# Shaping a nanobody against a Halieaceae carrier domain

The surface this nanobody covers is made of short helical stretches and neighbouring loops, with hydrophobic side chains lying among serines and other polar residues. It belongs to a carrier domain-containing protein from Halieaceae, and the sequence shown may be only one domain of that protein.

Target: MADYQSCLAFLCELLQKYNRKRVMINENTGLVTDLGLSSLEVMEVIEQIEDHYDISIPLNILPDVNTVADLARKIRDINS

Starting nanobody: EVQLVESGGGLVQAGGSLRLSCVASGITIGGYLLAWYRQPPGNERDWVATIFRERLYYADSVKGRFTVSRDNAKNTLYLQMNSLEPEDTATYYCWDLEGQIWGQGTLVTVSS

Structure prediction before any mutation:
């Protein structure tokens, strides 16, 4: 089951391995703008999400996903 | 810093072809994920195609007709559009993931 809060918790923990800038990671944290993820790192994060939830994340959502909250909502919506 | 400028749009008859260009400038984007989107008049933006390094992805509606490619030396993304249909009429935008930016758009009109 992937509700918003569980997705948020998973994402915040997952993203810690990419937290080179040691910023606070919460629902308002920008994947690119705050964490500075590269294209490769974004695709790695997506792959790990897909493996964890056994889902496929369509690439067409990427322009709509700026923050951790945005991504959590998309995961929830895909699993709903 | 990163700037995207689309060109190549125009009026074309159904069955025709166009090649769109998106020139990127600014810092080297780590930037292997670039995409084309389109916004038909009065409708929401639709995804068209993505290039990620050597991987190419296409919306079902354009598979077999459109080809996305990139010339890294020119920092240019291309969209070759063949067998155009009136339903392909839209403003076409390129988008850069790492820069989080859109181009200004180039209008493609496909007449019957």
């Amino acid at each position: 089951m992937a509700d918003y809060q569980s997705c948020l918790a998973f994402l915040c923990e997952l993203l810690q391995k990419y937290n080179r800038k040691r910023v606070m990671i919460n629902e308002n944290t920008g994947l690119v703008t705050d964490l500075g993820l590269s294209s490769l790192e974004v695709m790695e994060v997506i792959e790990q999400i897909e493996d964890h939830y056994d889902i496929s994340i369509p690439l067409n959502i990427l322009p709509d996903v700026n923050t951790v909250a945005d991504l959590a909502r998309k995961i929830r919506d895909i699993n709903s | 810093e990163v700037q995207l400028v689309e060109s190549g749009g125009g009026l074309v008859q159904a069955g025709g072809s166009l090649r769109l260009s998106c020139v990127a400038s600014g810092i080297t984007i780590g930037g292997y994920l670039l995409a084309w989107y389109r916004q038909p008049p009065g409708n929401e933006r639709d995804w068209v195609a993505t290039i990620f390094r050597e991987r190419l992805y296409y919306a079902d509606s354009v598979k077999g007709r459109f080809t996305v490619s990139r010339d890294n030396a020119k920092n240019t993304l291309y969209l070759q559009m063949n067998s155009l249909e009136p339903e392909d009429t839209a403003t076409y935008y390129c988008w850069d993931l790492e820069g989080q930016i859109w181009g200004q758009g180039t209008l493609v009109t496909v007449s019957s």

Residues are numbered sequentially along each chain, without an antibody numbering scheme. All structures and binding effects here are computed, and only experiments could confirm them. Each design is made from, and compared with, the best so far, called the parent. Mutations are always in the binder.

## Design 1: Arg31 and Phe95

Arginine in place of Gly31, with phenylalanine in place of Trp95, gives weaker computed binding. In the parent, Gly31 in CDR1 only grazes the target's Ser39, while Trp95 in CDR3 rests against its Leu62 and Pro63. The mutant has no reliable pose. A smaller ring may cover that hydrophobic patch less well, but either mutation could be responsible, and both are dropped.

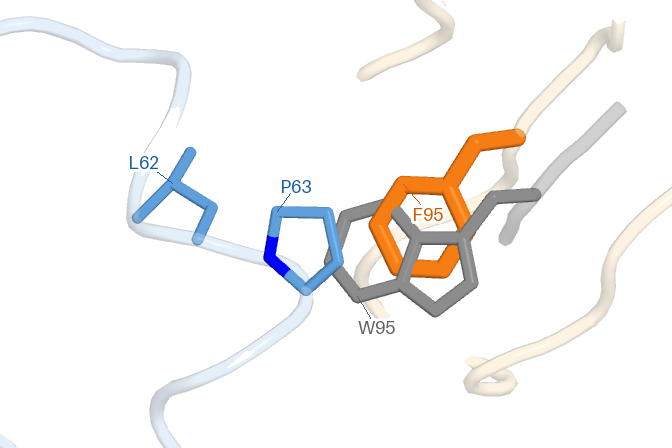
Phenylalanine in place of Trp95 beside the target's Leu62 and Pro63, with the old side chain gray, the new one orange and target residues blue. Throughout, dashed lines are the polar contacts of just the one model drawn; the text follows the consensus of the predictions, so the two can differ.

## Design 2: Asp31 and Ala99

Grafting aspartate in place of Gly31 and alanine in place of Gly99 onto the parent improves its predicted grip. Position 31 still only brushes the target's Ser39, and position 99 in CDR3 makes no lasting contact either way. Replacing glycines can stiffen loops, but the contacts do not explain the gain. Both mutations carry forward.

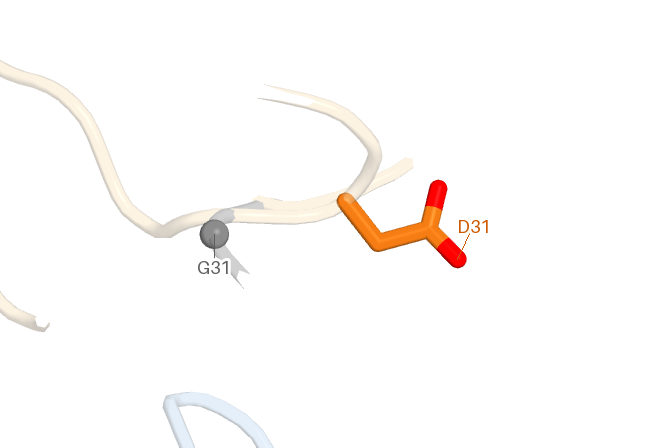
Aspartate in place of Gly31, with the old binder laid onto the new pose and no target residue near enough to draw.

## Design 3: Lys56 and Arg100

Lysine in place of Leu56, with arginine in place of Gln100, is expected to weaken binding. Leu56 in CDR2 has no steady contact, while Gln100 in CDR3 leans on the target's Val32. The mutant's placement is too uncertain to interpret, and the two mutations cannot be judged separately here. The parent stays.

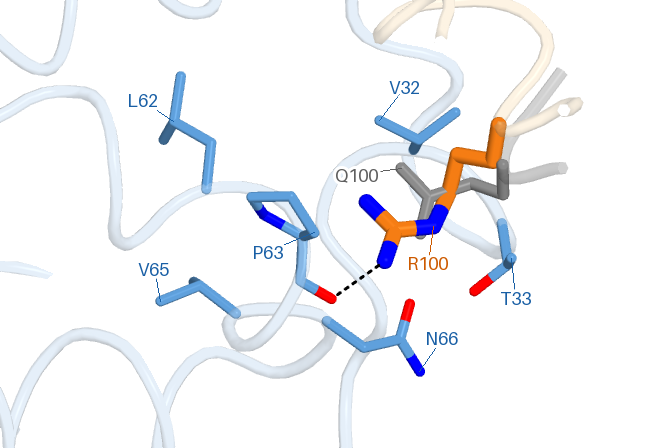
Arginine in place of Gln100, with the target's Val32, Thr33, Leu62, Pro63, Val65 and Asn66.

## Design 4: Arg32

The computed result for arginine in place of Tyr32 is much tighter binding. Both side chains at this CDR1 position make only glancing contact with the target's Ser39, so direct contacts do not account for it. Positive charge may suit this acidic target, or the loop may settle differently. This design becomes the parent.

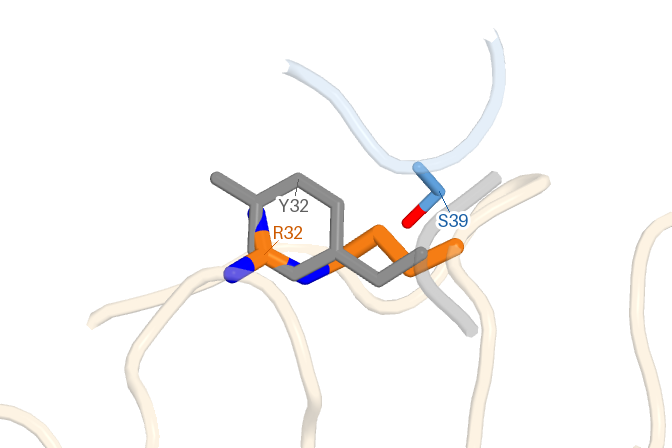
Arginine in place of Tyr32, near the target's Ser39.

## Design 5: Asp33

Putting aspartate in place of Leu33 greatly loosens the parent's predicted grip. Leu33 in CDR1 nestles against the target's Met43 and Leu62, and its backbone hydrogen-bonds to the target's Ser39. The mutant finds no dependable pose. Burying a carboxylate among nonpolar side chains costs it its surrounding water with little in return, which probably explains the loss. Leu33 stays.

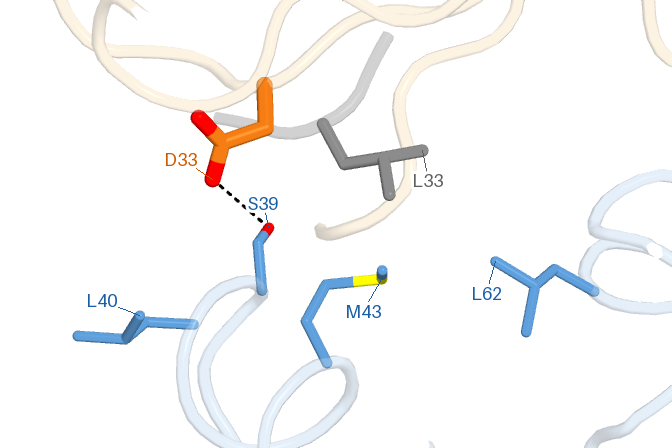
Aspartate in place of Leu33, with the target's Ser39, Leu40, Met43 and Leu62.

## Design 6: Ala97

Alanine in place of Leu97 is expected to weaken binding sharply. The leucine, in CDR3, fits against the target's Ser39 and Val42, whereas the alanine design cannot be placed with confidence. A lone methyl group is probably too short to fill that space. The parent keeps Leu97.

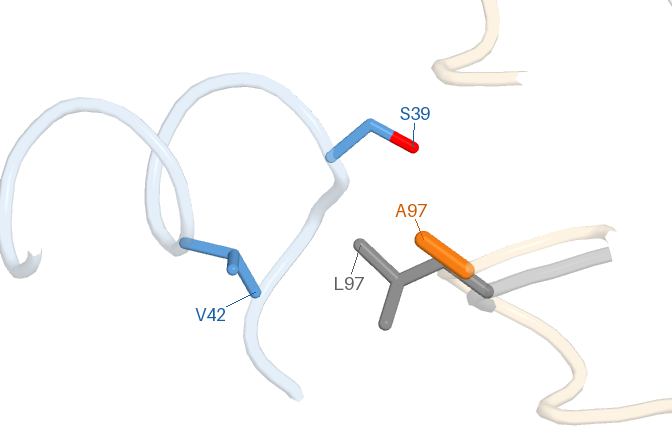
Alanine in place of Leu97, with the target's Ser39 and Val42.

## Design 7: Ser30 and Arg100

Serine in place of Gly30, with arginine in place of Gln100, gives tighter computed binding. Position 30 in CDR1 has no steady contact before or after. Where Gln100 lies against the target's Val32, Arg100 hydrogen-bonds to the backbone of its Leu62, Pro63 and Val65 and rests on its Asn66. Meanwhile, the salt bridge from the binder's framework Arg45 to the target's Asp64 is lost.

Arginine's guanidinium group is well suited to donating hydrogen bonds to carbonyls exposed where a helix ends. That is a plausible source of the gain, though this pair does not isolate it. Design 3 has the same arginine with a different companion and parent, so context appears to matter. Both mutations carry forward.

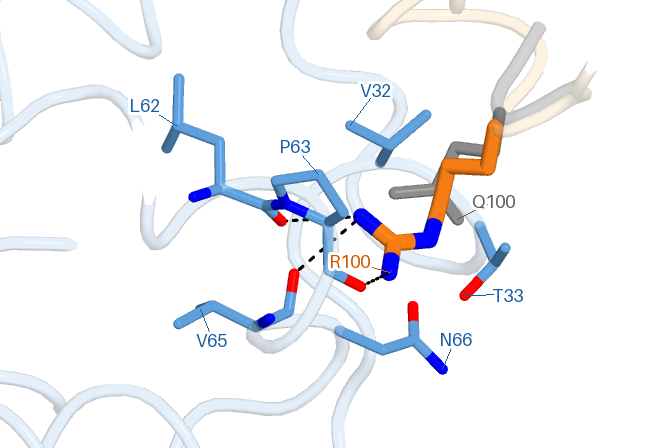
Arginine in place of Gln100, shown with the target's Val32, Thr33, Leu62, Pro63, Val65 and Asn66.

## Design 8: Gly31

Restoring glycine in place of Asp31 leaves the predicted grip about the same. Either residue just skims the target's Ser39. The aspartate thus seems dispensable in this parent, although that does not settle which mutation helps in design 2. With no clear gain, Asp31 stays.

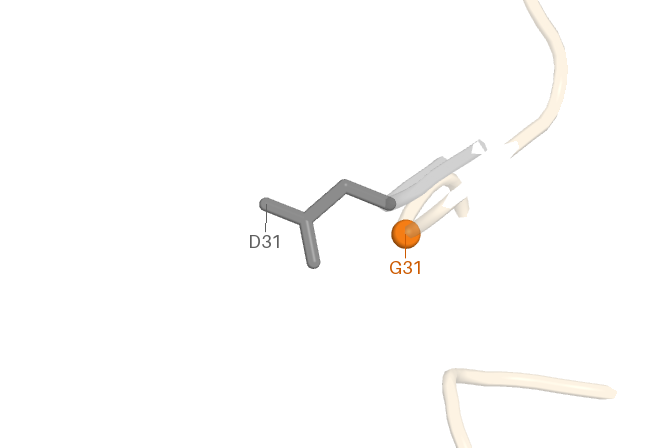
Glycine in place of Asp31, with no target residue close enough to draw.

## Design 9: Gln52 and Tyr97

Glutamine in place of Phe52, with tyrosine in place of Leu97, is expected to weaken binding greatly. Phe52 in CDR2 covers the target's Ser39, Leu40 and Met43, and glutamine gives up Leu40. Tyr97 keeps the leucine's contacts and adds the target's Val32.

The wider interface shifts too. The binder's Leu33, Thr50 and Tyr57 gain packing on the target's Ser39, Leu59 and Met43, respectively. However, the binder's Tyr37 loses its hydrogen bond to the target's Asn60 backbone, and its Arg53 and Arg100 slip off the target's Leu40 and Asn66. Lost hydrophobic cover, added bulk or both could be responsible. Neither mutation is kept.

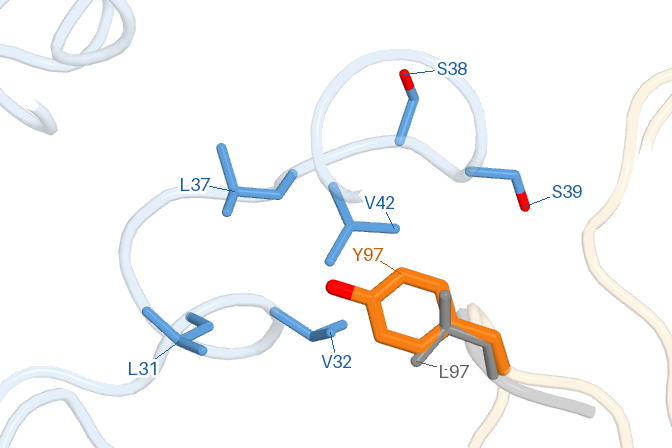
Tyrosine in place of Leu97, with the target's Leu31, Val32, Leu37, Ser38, Ser39 and Val42.

## Design 10: Phe97

The computed result for phenylalanine in place of Leu97 is much weaker binding. The ring keeps the target's Val42 and reaches its Val32 and Leu62, but leaves its Ser39. The binder's Arg100 trades packing on the target's Asn66 for a hydrogen bond to it and picks up Val32, while the binder's Arg53 loses the target's Leu40. The rigid ring seems to reseat the interface, and new contacts need not mean a better fit. Leu97 remains.

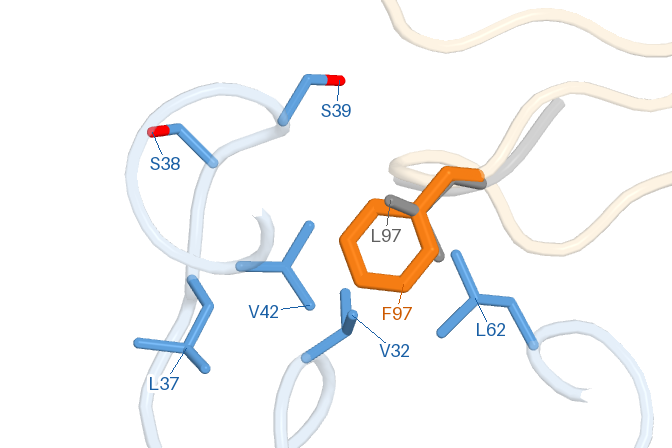
Phenylalanine in place of Leu97, with the target's Val32, Leu37, Ser38, Ser39, Val42 and Leu62.

## Design 11: Val97 and Asn98

Grafting valine in place of Leu97 and asparagine in place of Glu98 onto the parent severely loosens its predicted grip. Valine touches the target's Ser39 but falls short of its Val42. Glu98 in CDR3 packs against the target's Ser38 and Ser39 and hydrogen-bonds to both the side chain and backbone of Ser39. Asparagine keeps those bonds and adds one to the target's Leu37 backbone, but no longer packs on Ser39.

The binder's Tyr37 and Arg100 also lose hydrogen bonds to the target's backbone at Asn60 and Leu62, respectively. Shorter reach or lost charge could each contribute, and both mutations are dropped.

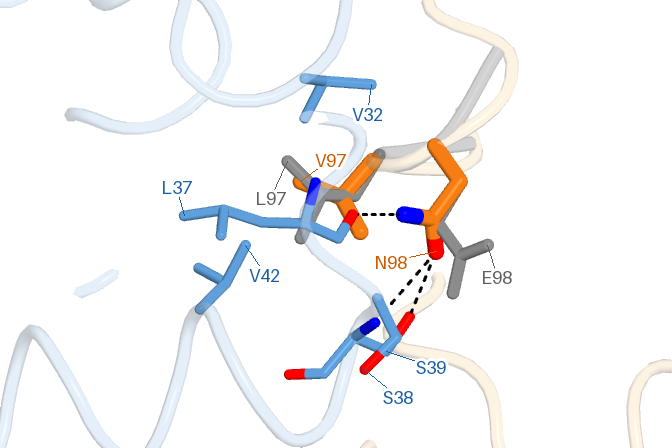
Valine in place of Leu97 and asparagine in place of Glu98, with the target's Val32, Leu37, Ser38, Ser39 and Val42.

## Design 12: His55

Histidine in place of Arg55 is expected to leave binding essentially as is. The arginine, in CDR2, only brushes the target's Met43 and Glu47, and histidine makes no steady contact. Nearness to a glutamate apparently does not amount to a useful salt bridge here. The parent is retained.

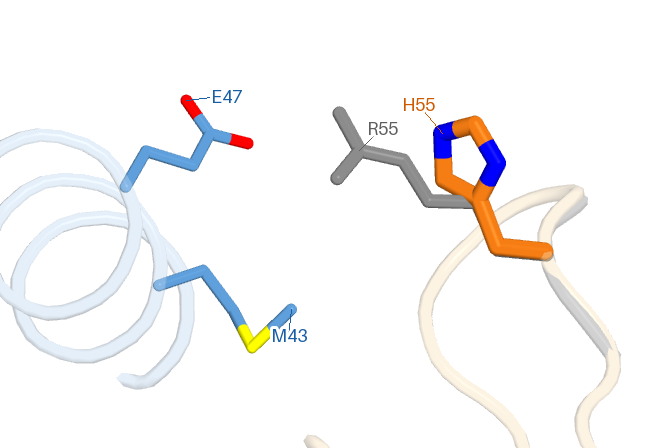
Histidine in place of Arg55, with the target's Met43 and Glu47.

## Design 13: Thr100

Threonine in place of Arg100 gives much weaker computed binding. It touches the target's Val32 but gives up the hydrogen bonds to the backbone of Leu62, Pro63 and Val65, along with the Asn66 contact. Though polar, threonine is presumably too short to reach those groups. This single mutation shows that the prediction for this parent depends on Arg100, which stays.

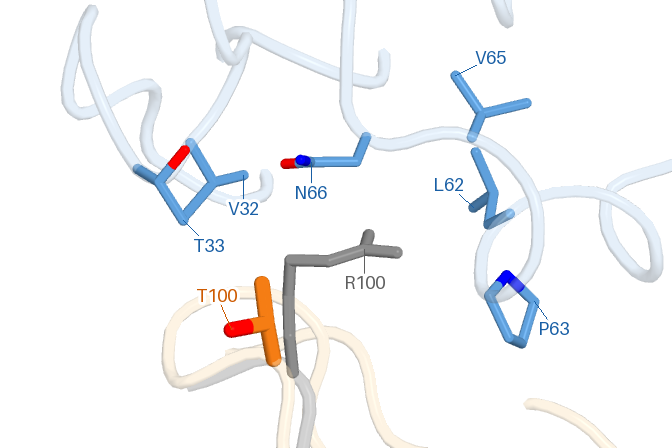
Threonine in place of Arg100, with the target's Val32, Thr33, Leu62, Pro63, Val65 and Asn66.

## Design 14: Gly50

Putting glycine in place of Thr50 greatly loosens the predicted grip. In the parent, this CDR2 threonine only grazes the target's Leu59. Glycine loses that touch, and the binder's Leu33 also comes away from the target's Leu62. Threonine may therefore matter mainly by bracing its neighbours, a role that a small direct contact can hide. It is retained.

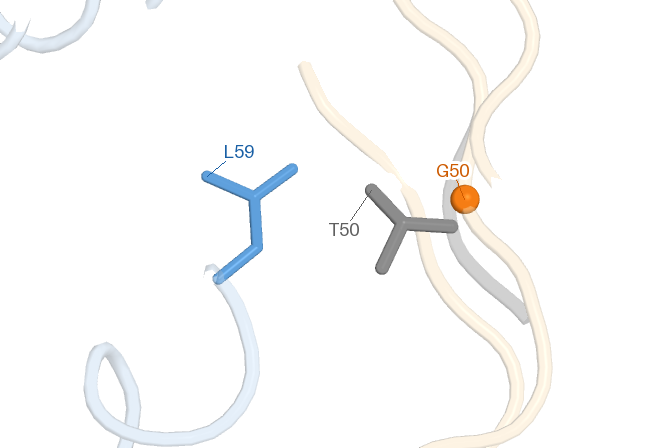
Glycine in place of Thr50, with the target's Leu59.

## Design 15: Tyr31 and Gln98

Tyrosine in place of Asp31, with glutamine in place of Glu98, is expected to weaken binding sharply. Position 31 still only skims the target's Ser39. Gln98 preserves the hydrogen bonds to that serine and the contact with the target's Ser38, but loses packing on Ser39. Such modest changes hardly explain the drop. A charged carboxylate may accept those bonds more strongly than an amide, though the tyrosine could also contribute. Both mutations are dropped.

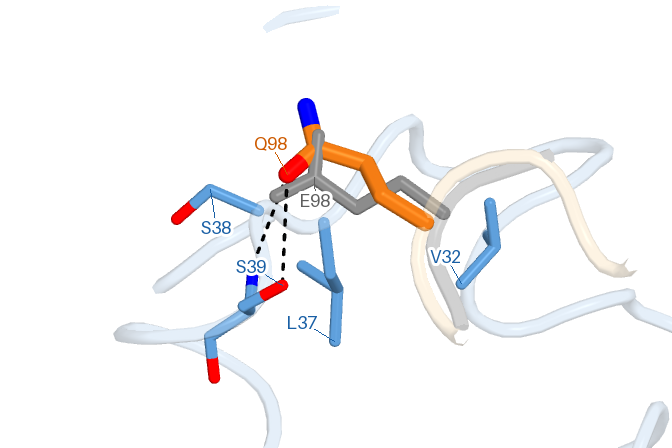
Glutamine in place of Glu98, with the target's Val32, Leu37, Ser38 and Ser39.

## Design 16: Gly100

The computed result for glycine in place of Arg100 is weaker binding. The hydrogen bonds to the target's backbone and the contact with its Asn66 vanish, with nothing replacing them. This again points to the arginine's reach, although the contacts do not explain why glycine costs less than threonine. Arg100 stays.

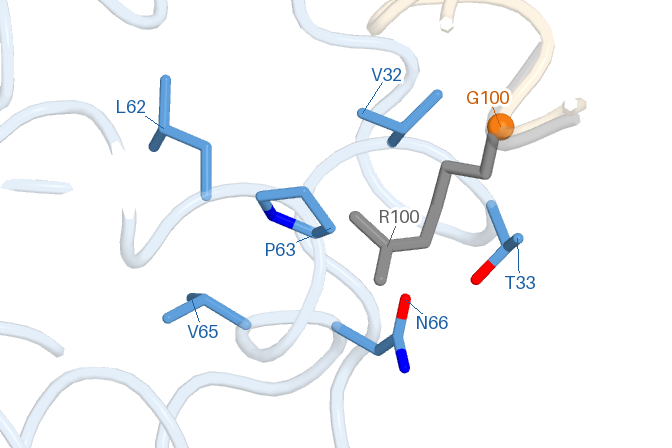
Glycine in place of Arg100, with the target's Val32, Thr33, Leu62, Pro63, Val65 and Asn66.

## Design 17: Leu53 and Leu100

Grafting leucine in place of both Arg53 and Arg100 onto the parent loosens its predicted grip. Arg53 in CDR2 lies against the target's Leu40, a contact that Leu53 does not hold. Leu100 settles on the target's Val32, and its side chain cannot donate the arginine's hydrogen bonds. The loss fits the other replacements of Arg100, so the share due to position 53 is unknown. The parent stands.

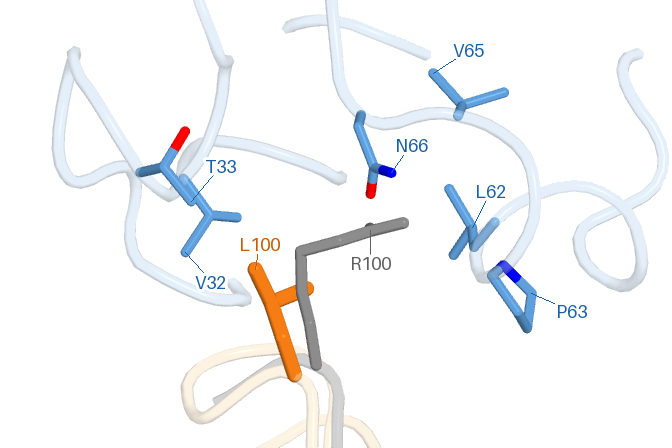
Leucine in place of Arg100, with the target's Val32, Thr33, Leu62, Pro63, Val65 and Asn66.

## Design 18: Glu31 and Arg97

Glutamate in place of Asp31, with arginine in place of Leu97, is expected to weaken binding greatly. In the parent, Asp31 is marginal to the interface, while Leu97 fits against the target's Ser39 and Val42. No trustworthy pose emerges for the mutant. A long, charged side chain at the leucine's site is the likelier cause, but it is not isolated. Neither mutation is kept.

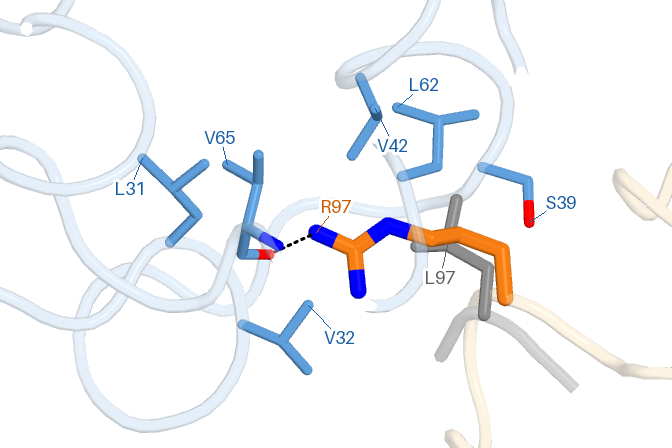
Arginine in place of Leu97, with the target's Leu31, Val32, Ser39, Val42, Leu62 and Val65.

## The resulting nanobody

The best overall is design 7, which differs from the start by Ser30, Asp31, Arg32, Ala99 and Arg100. Its interface is modelled with confidence, and its predicted binding is far better than the starting nanobody's.

Final sequence: EVQLVESGGGLVQAGGSLRLSCVASGITISDRLLAWYRQPPGNERDWVATIFRERLYYADSVKGRFTVSRDNAKNTLYLQMNSLEPEDTATYYCWDLEARIWGQGTLVTVSS

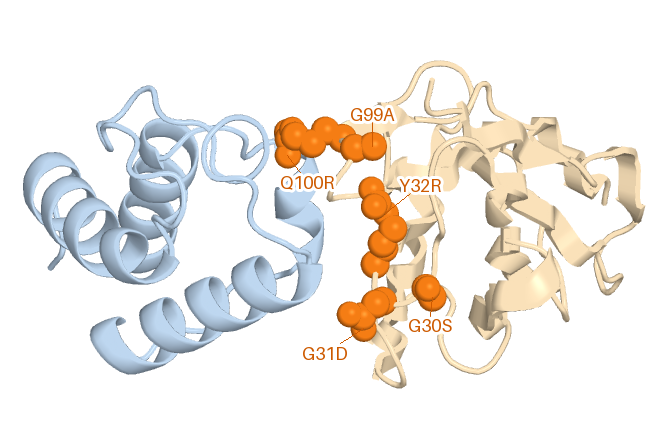
The whole final complex, with the target pale blue, the binder pale orange and side chains that differ from the start as orange spheres.

## What this target wants from a binder

The predictions favor hydrophobic side chains of well-matched size in the middle of the interface: the binder's Leu33 against the target's Met43 and Leu62, and its Leu97 against the target's Ser39 and Val42. The binder's Phe52 covers the target's Leu40 and Met43, and its Trp95 covers Leu62 and Pro63, though both are changed only alongside other mutations. The binder's Tyr37, Trp47, Tyr57 and Trp102 add aromatic contacts along the target's Leu59 to Pro63 stretch, but are untested.

For polar contacts, the predictions favor a long hydrogen-bond donor, Arg100, reaching the target's backbone at Leu62, Pro63 and Val65. Less certainly, they favor the acidic Glu98 at the target's Ser39. They also prefer Arg32 and Thr50 despite their scant contacts, while the binder's positions 31 and 55 tolerate the single mutations tried.

The changes to avoid, on these predictions, are aspartate at binder position 33, glycine at 50, shortening Arg100, and any replacement of Leu97 that is smaller, aromatic or charged.